# Designing a minibinder against BglJ

The target is BglJ, a transcriptional regulator of the bgl operon from the Enterobacter cloacae complex. Its binding site is mostly helical, with adjoining loops, and mixes hydrophobic and charged side chains.

Target sequence: MEKTDSTRHIAIVENCTMSAVGLQHLFAMPGLNHYQLHLFSEFDSFQKALQHVNFFSLIYSYSDARDDRRSCLAHLRDFAFTHGHIQRIILVADEMEARLISHLSPSRLHGVVSKSLKLELLQKELMVLLSETLRINDNMMNHWYQSQSRMG

Starting binder, 69 residues: MSFSPEEKERERVAYKIIEIILDFRDDGELDGDDLEVVDKVIAKGKGYSLSELERDRDKIKDLVREFKQ

Structure prediction before any mutation:
């Protein structure tokens, strides 16, 4: 795969090795394999890479651990204040958590996706989100989860 | 994107409210049937200052109780 000036760089922050391998395989599949994926186990590593890479999107995945969730949300809050032009997508445990997080503003997330989706549906949701240039409002996140089959 | 101090404060309040609600869910005090209640709690809870919420997490729990009646 040749690097081009039109290639979109996607950052994933994921501290779980099994999840990171799964996400890496997902981005090797048709529909996502034209993105340049960068995997980071910690947010600080992603921040260092910002000095050298113009990222299109940040996908932040966290575990069910309460402290991990708090860290993720705090990082995204502060990141939105300084890098609001970079898309922010969170991978969360379930639909209720996604709905709650969709109320955040001005750090309004580009997307919130449940990690409980089957791999094919997760791929389809990420394909749509990464092709989008604008999120309209927070309530679209809840509607998105409920109506994703109708958009396809 | 430039944020005023007031905008940053409002965002920090929203994050704190959501943190508290998620903690309540983890503790088993909220479930999937409570989503409409949660929306009302968030809307009303944004009226508290950050320091009020940090001192007394029961303010959000009291709102949950109010809207679940």
């Amino acid at each position: 795969m040749e690097k081009t000036d039109s290639t979109r760089h996607i950052a994933i922050v994921e501290n779980c090795t099994m999840s990171a391998v799964g996400l890496q395989h997902l981005f090797a599949m048709p529909g996502l394999n034209h993105y340049q994926l960068h995997l980071f186990s910690e947010f600080d590593s992603f921040q260092k890479a910002l000095q050298h890479v113009n990222f299109f999107s940040l996908i932040y995945s966290y575990s069910d651990a309460r402290d991990d969730r708090r860290s993720c949300l705090a990082h995204l809050r502060d990141f939105a204040f300084t890098h609001g032009h970079i898309q922010r997508i969170i991978l969360v445990a379930d639909e209720m958590e996604a709905r709650l997080i969709s109320h955040l503003s001005p750090s309004r997330l580009h997307g919130v996706v449940s990690k409980s989706l089957k791999l094919e549906l997760l791929q389809k949701e990420l394909m749509v989100l990464l092709s989008e240039t604008l999120r309209i409002n927070d309530n679209m996140m809840n509607h998105w989860y409920q109506s994703q089959s109708r958009m396809g | 994107m430039s944020f005023s101090p007031e905008e940053k404060e409002r965002e920090r309040v929203a994050y704190k409210i959501i943190e508290i609600i998620l903690d309540f869910r983890d503790d088993g005090e909220l479930d999937g049937d409570d989503l409409e209640v949660v929306d009302k709690v968030i809307a009303k809870g944004k009226g508290y200052s950050l320091s009020e919420l940090e001192r007394d997490r029961d303010k959000i729990k009291d709102l949950v109780r109010e809207f679940k009646q």

The structures here are predictions, and the binding outcomes are computed from them rather than measured. Each trial makes substitutions in the current lead, initially the starting binder, and is compared with it.

## Side chains along the first two helices

Problem: How does L to W at position 35 affect binding?

Solution: Negligibly, the prediction says. In the binder's second helix, leucine rests against target M96 and R99. The larger tryptophan keeps only R99, so its bulk brings no apparent benefit. The starting design remains the lead.

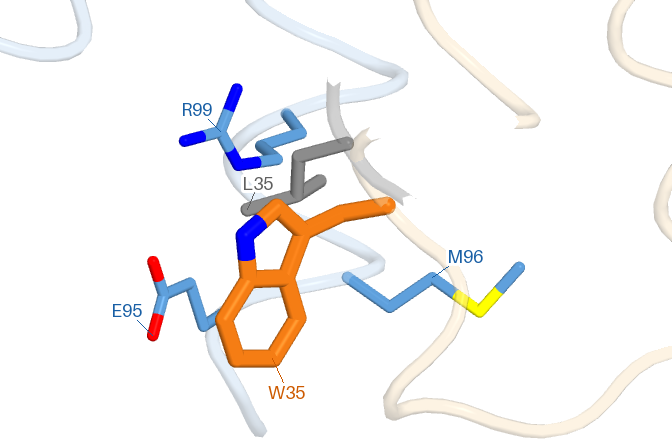
L to W at position 35 beside target E95, M96 and R99, with the old side chain gray, the new one orange and target residues blue. Only one of the repeated predictions is pictured each time, with dashes for its possible hydrogen bonds; the discussion ignores those that don't recur across predictions.

Problem: What's the verdict on R to I at position 12?

Solution: Neutral, with predicted binding unchanged. This first-helix arginine sits near the like charge of target R77, whereas isoleucine packs against R77 and F81. However, the binder shifts and its Y15 loses a hydrogen bond to target S107, perhaps offsetting the gain. Arginine stays.

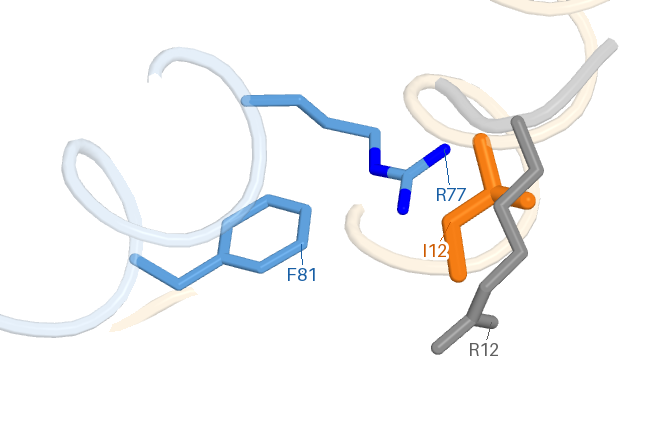
R to I at position 12, with target R77 and F81.

Problem: True or false: with D to E at position 27, the binder no longer binds as well as the current lead.

Solution: False; it is predicted to bind about as well. Either acid, late in the first helix, forms a salt bridge with target R66. The lead is unchanged.

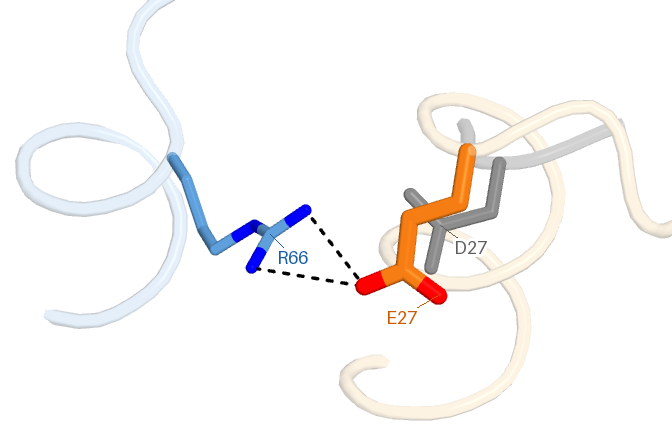
D to E at position 27, with target R66.

Problem: How would you describe the impact of I to V at position 42?

Solution: Strongly positive for predicted binding, and this becomes the current lead. In the second helix, isoleucine contacts target H103, while the smaller valine meets W144 instead. Binder A14 and I17 also reach W144, so trimming the side chain may let the surfaces fit together better.

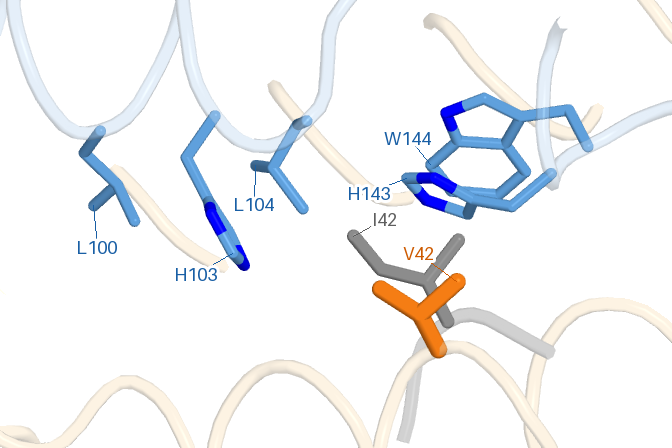
I to V at position 42, with target H103, L104 and W144.

## The first helix and its neighbours

Problem: What's the verdict on I to V at position 18?

Solution: Neutral in the model, so isoleucine stays. Valine gives up target W144 but retains L104 and P106, which appear to be enough for this position.

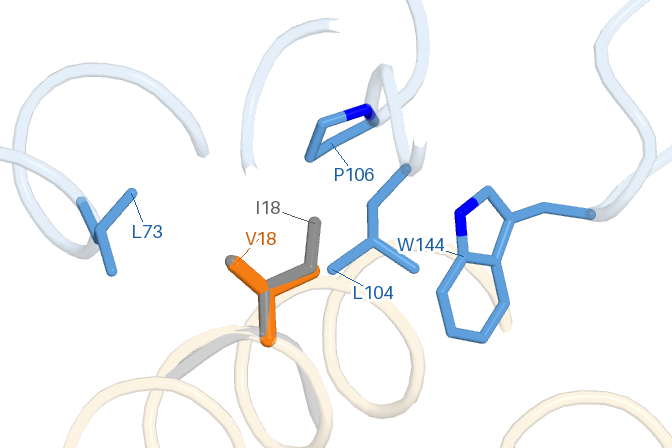
I to V at position 18, with target L104, P106 and W144.

Problem: True or false: combining E to I at position 11, Y to T at position 15, L to F at position 22 and L to P at position 35 weakens binding.

Solution: True, by prediction, and the set is dropped. Binder I11 gives up hydrogen bonds to target S107 and Y145 for more packing, T15 loses target P106, and F22 reaches target Y62 and D64. Binder P35 trades target H103 for E95 and R99, and the pose shifts. Proline can disrupt a helix, but no single substitution can be blamed.

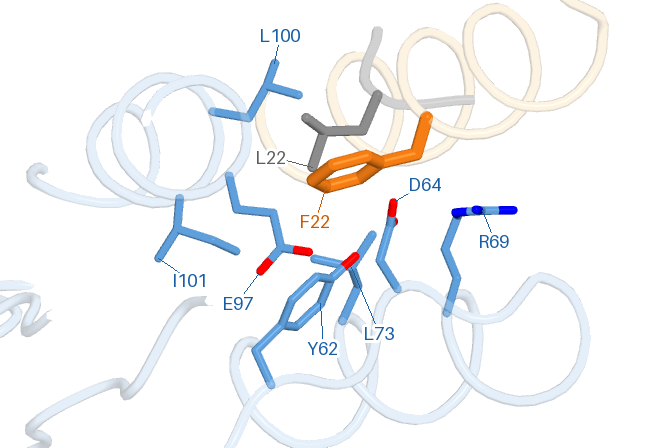
L to F at position 22, with target Y62, D64, R69, E97 and L100.

Problem: What is the impact of E to I at position 11, A to L at position 14, L to F at position 22 and G to Q at position 32 together?

Solution: Positive for predicted binding, and all four enter the lead. Binder I11 replaces glutamate's hydrogen bonds with packing across target F81, P106 and S107. Position 14 moves from target W144 to P106, while F22 keeps leucine's neighbours, target R69, E97, L100 and I101. The binder's loop residue Q32 only grazes the target. In the shifted pose, binder Y15 gains target L76 and L104. Broader hydrophobic packing may explain the improvement, but the credit belongs to the set.

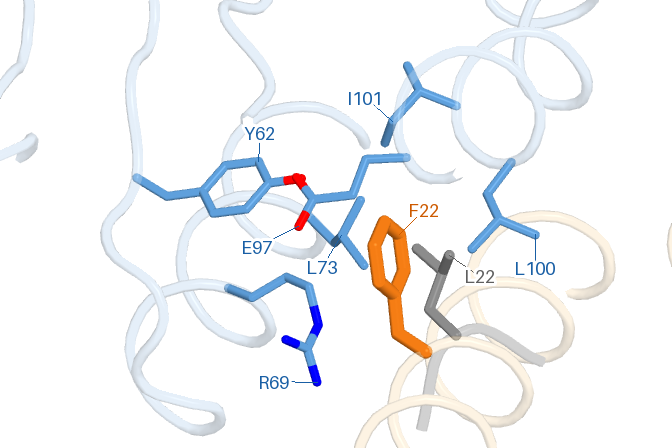
L to F at position 22, with target R69, E97, L100 and I101.

Problem: What's the verdict on R to E at position 25?

Solution: Neutral, with similar predicted binding. Arginine pairs with target E97 but lies near the positive R69. Glutamate pairs with R69 instead, apparently an even exchange. It is not kept.

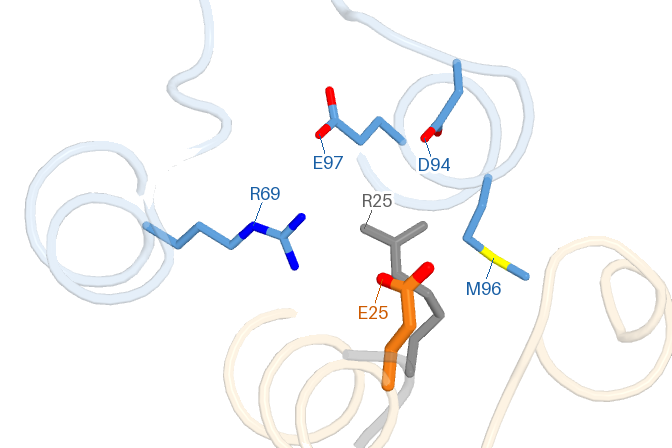
R to E at position 25, with target R69 and E97.

## The middle of the first helix

Problem: True or false: I to K at position 21 weakens binding.

Solution: True; predicted binding is far weaker, and isoleucine stays. Isoleucine lies against target L100, whereas lysine finds no stable partner. The binder shifts, and its F3 and I11 lose target S107. A charged side chain probably suits this hydrophobic spot poorly.

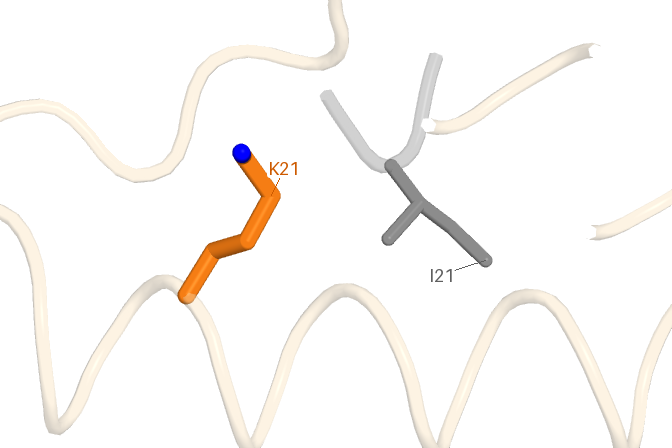
I to K at position 21, with the old binder laid onto the new pose and no target residue close enough to draw.

Problem: How would you describe the impact of L to N at position 14?

Solution: Negative for predicted binding, so it is dropped. Leucine packs against target P106, but the polar asparagine only brushes H103 and L104. Binder F3 and I11 lose target S107, suggesting that leucine helps seat this end of the helix.

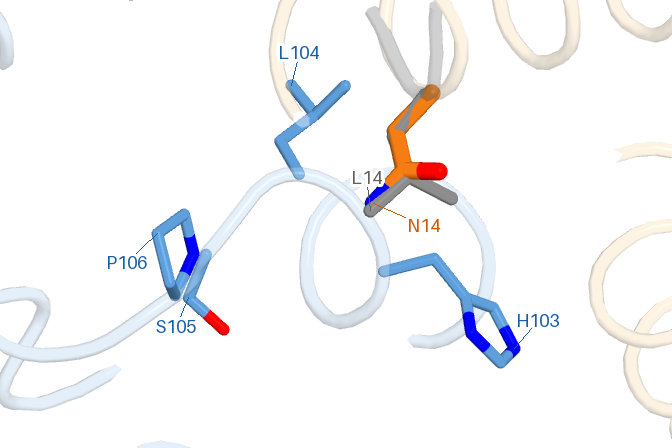
L to N at position 14, with target H103, L104 and P106.

Problem: What's the verdict on L to Y at position 14?

Solution: Very unfavourable, with much weaker predicted binding. Tyrosine leaves target P106, hydrogen-bonds to the backbone of L104 and reaches M140 and W144. The pose shifts, and binder F3 and I11 again lose target S107. The ring may be too large for the previous fit. Leucine stays.

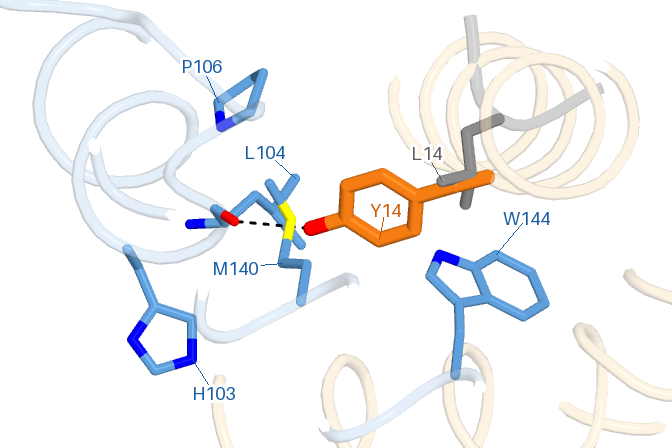
L to Y at position 14, with target L104, P106, M140 and W144.

Problem: True or false: I to L at position 21 weakens binding.

Solution: False; it is predicted to bind better and becomes the current lead. Both side chains contact target L100. Nearby, target D64 gains a salt bridge with binder R25 but also approaches the like charge of binder D26. These contacts do not clearly explain the gain, though leucine's shape or greater helix preference may help.

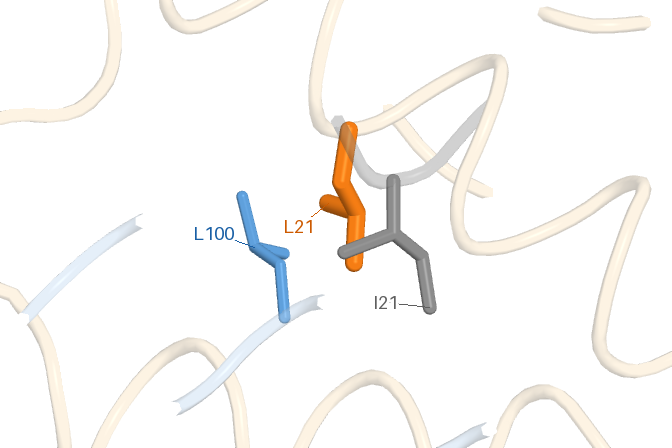
I to L at position 21, with target L100.

## Along the first helix to the N-terminus

Problem: What is the impact of R to I at position 25?

Solution: Negligible, by prediction. Isoleucine exchanges salt bridges with target D64 and E97 for packing against M96, so those bridges appear replaceable. The lead keeps arginine.

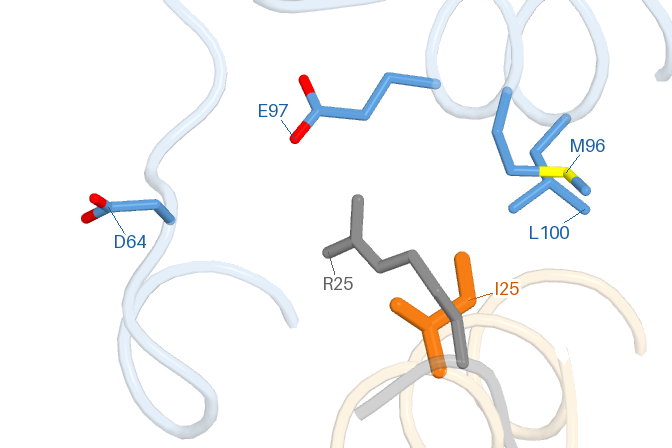
R to I at position 25, with target D64, M96 and E97.

Problem: What's the verdict on E to W at position 7?

Solution: Neutral for predicted binding, and it is not kept. Early in the first helix, glutamate just skims target R108. Tryptophan reaches target M141 and Y145, but this extra packing seems to add little.

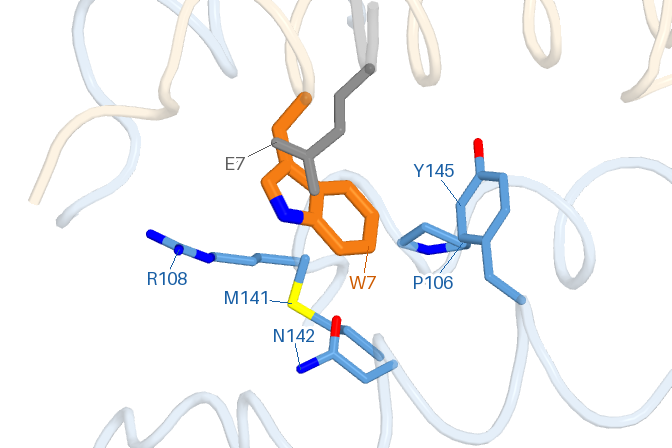
E to W at position 7, with target R108, M141 and Y145.

Problem: True or false: combining F to H at position 3, R to Y at position 10, Y to E at position 15 and V to L at position 38 weakens binding.

Solution: True; predicted binding falls sharply, and all four are dropped. At position 15, salt bridges with target R77 and R108 replace packing against L73, L76 and L104 and a hydrogen bond to S107. Binder H3 keeps only target F81, losing A80, S107 and R108. Position 10 still has no lasting contact, and position 38 retains target M96 and L100. Lost aromatic packing is a plausible cause, though no substitution is isolated.

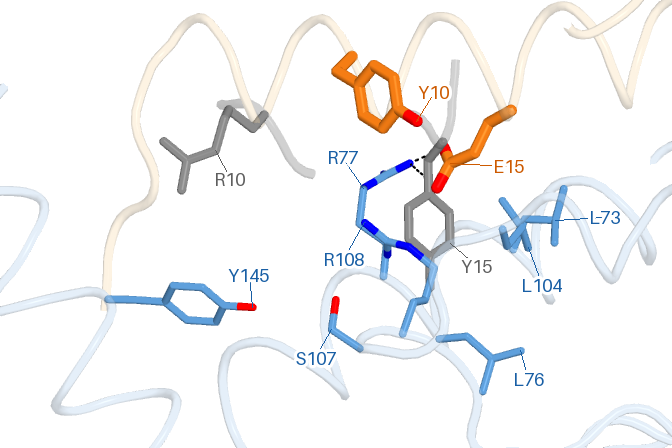
Y to E at position 15 and R to Y at position 10, with target L73, R77, S107, R108 and Y145.

Problem: How would you describe the impact of L to Y at position 21?

Solution: Negative for predicted binding, so leucine stays. Tyrosine still meets target L100, but binder I18 loses target H103, and binder D23 and R25 each lose a salt bridge. The larger ring may disturb its neighbours' fit.

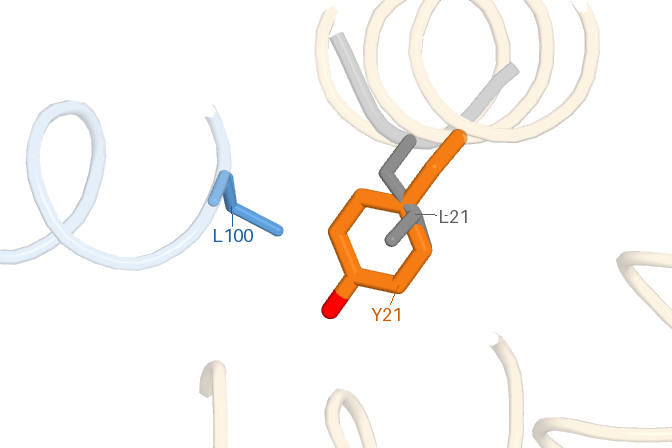
L to Y at position 21, with target L100.

Problem: What's the verdict on M to R at position 1?

Solution: Very unfavourable for predicted binding, and it is dropped. The terminal methionine packs against target R108 and forms a backbone hydrogen bond with it. With arginine, the binder cannot be placed reliably. Repulsion from R108 is possible, but there are no dependable contacts to confirm it.

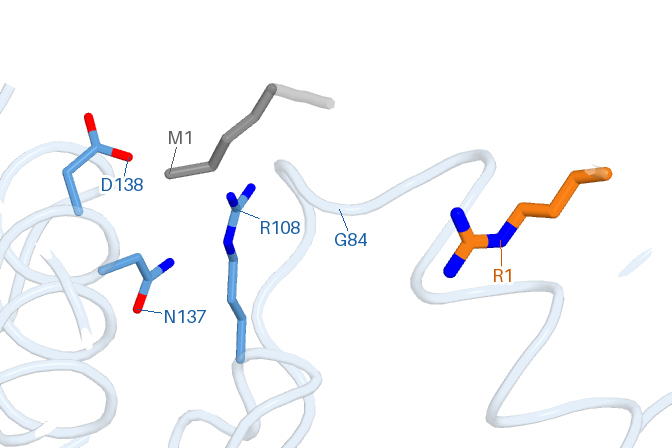
M to R at position 1, laid onto the earlier design's pose, with target R108, N137 and D138.

## What BglJ wants from a binder

The best design carries I11, L14, L21, F22, Q32 and V42. It is predicted to bind far better than the start, with a confidently modelled interface.

Final binder: MSFSPEEKERIRVLYKIIEILFDFRDDGELDQDDLEVVDKVVAKGKGYSLSELERDRDKIKDLVREFKQ

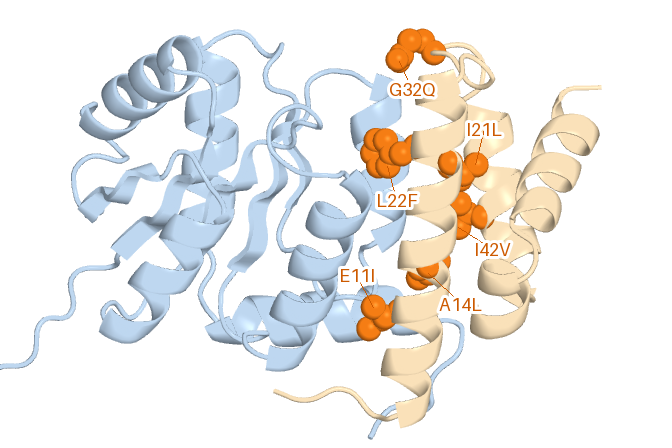
The final complex, with the target pale blue, the binder pale orange and side chains that differ from the start as orange spheres.

The predictions favour a hydrophobic face along the binder's first helix. Binder F3, I11 and L14 cover the target patch around F81, P106 and S107. Binder Y15 spans target L73, L76, R77 and L104 and hydrogen-bonds to S107, while binder I18, L21, F22 and V38 gather around target L100.

Shape appears to matter as much as hydrophobicity. Leucine does best among the residues tried at positions 14 and 21, and valine outperforms isoleucine at 42. Around this face, binder acids E19, D23, D26 and D39 pair with target R69, R70 and R99, while position 25 tolerates either charge or a hydrophobic side chain.

The predictions argue against asparagine or tyrosine at position 14, lysine or tyrosine at 21, and arginine at 1. They also suggest keeping the aromatic rings at 3 and 15, although those were only replaced alongside other substitutions.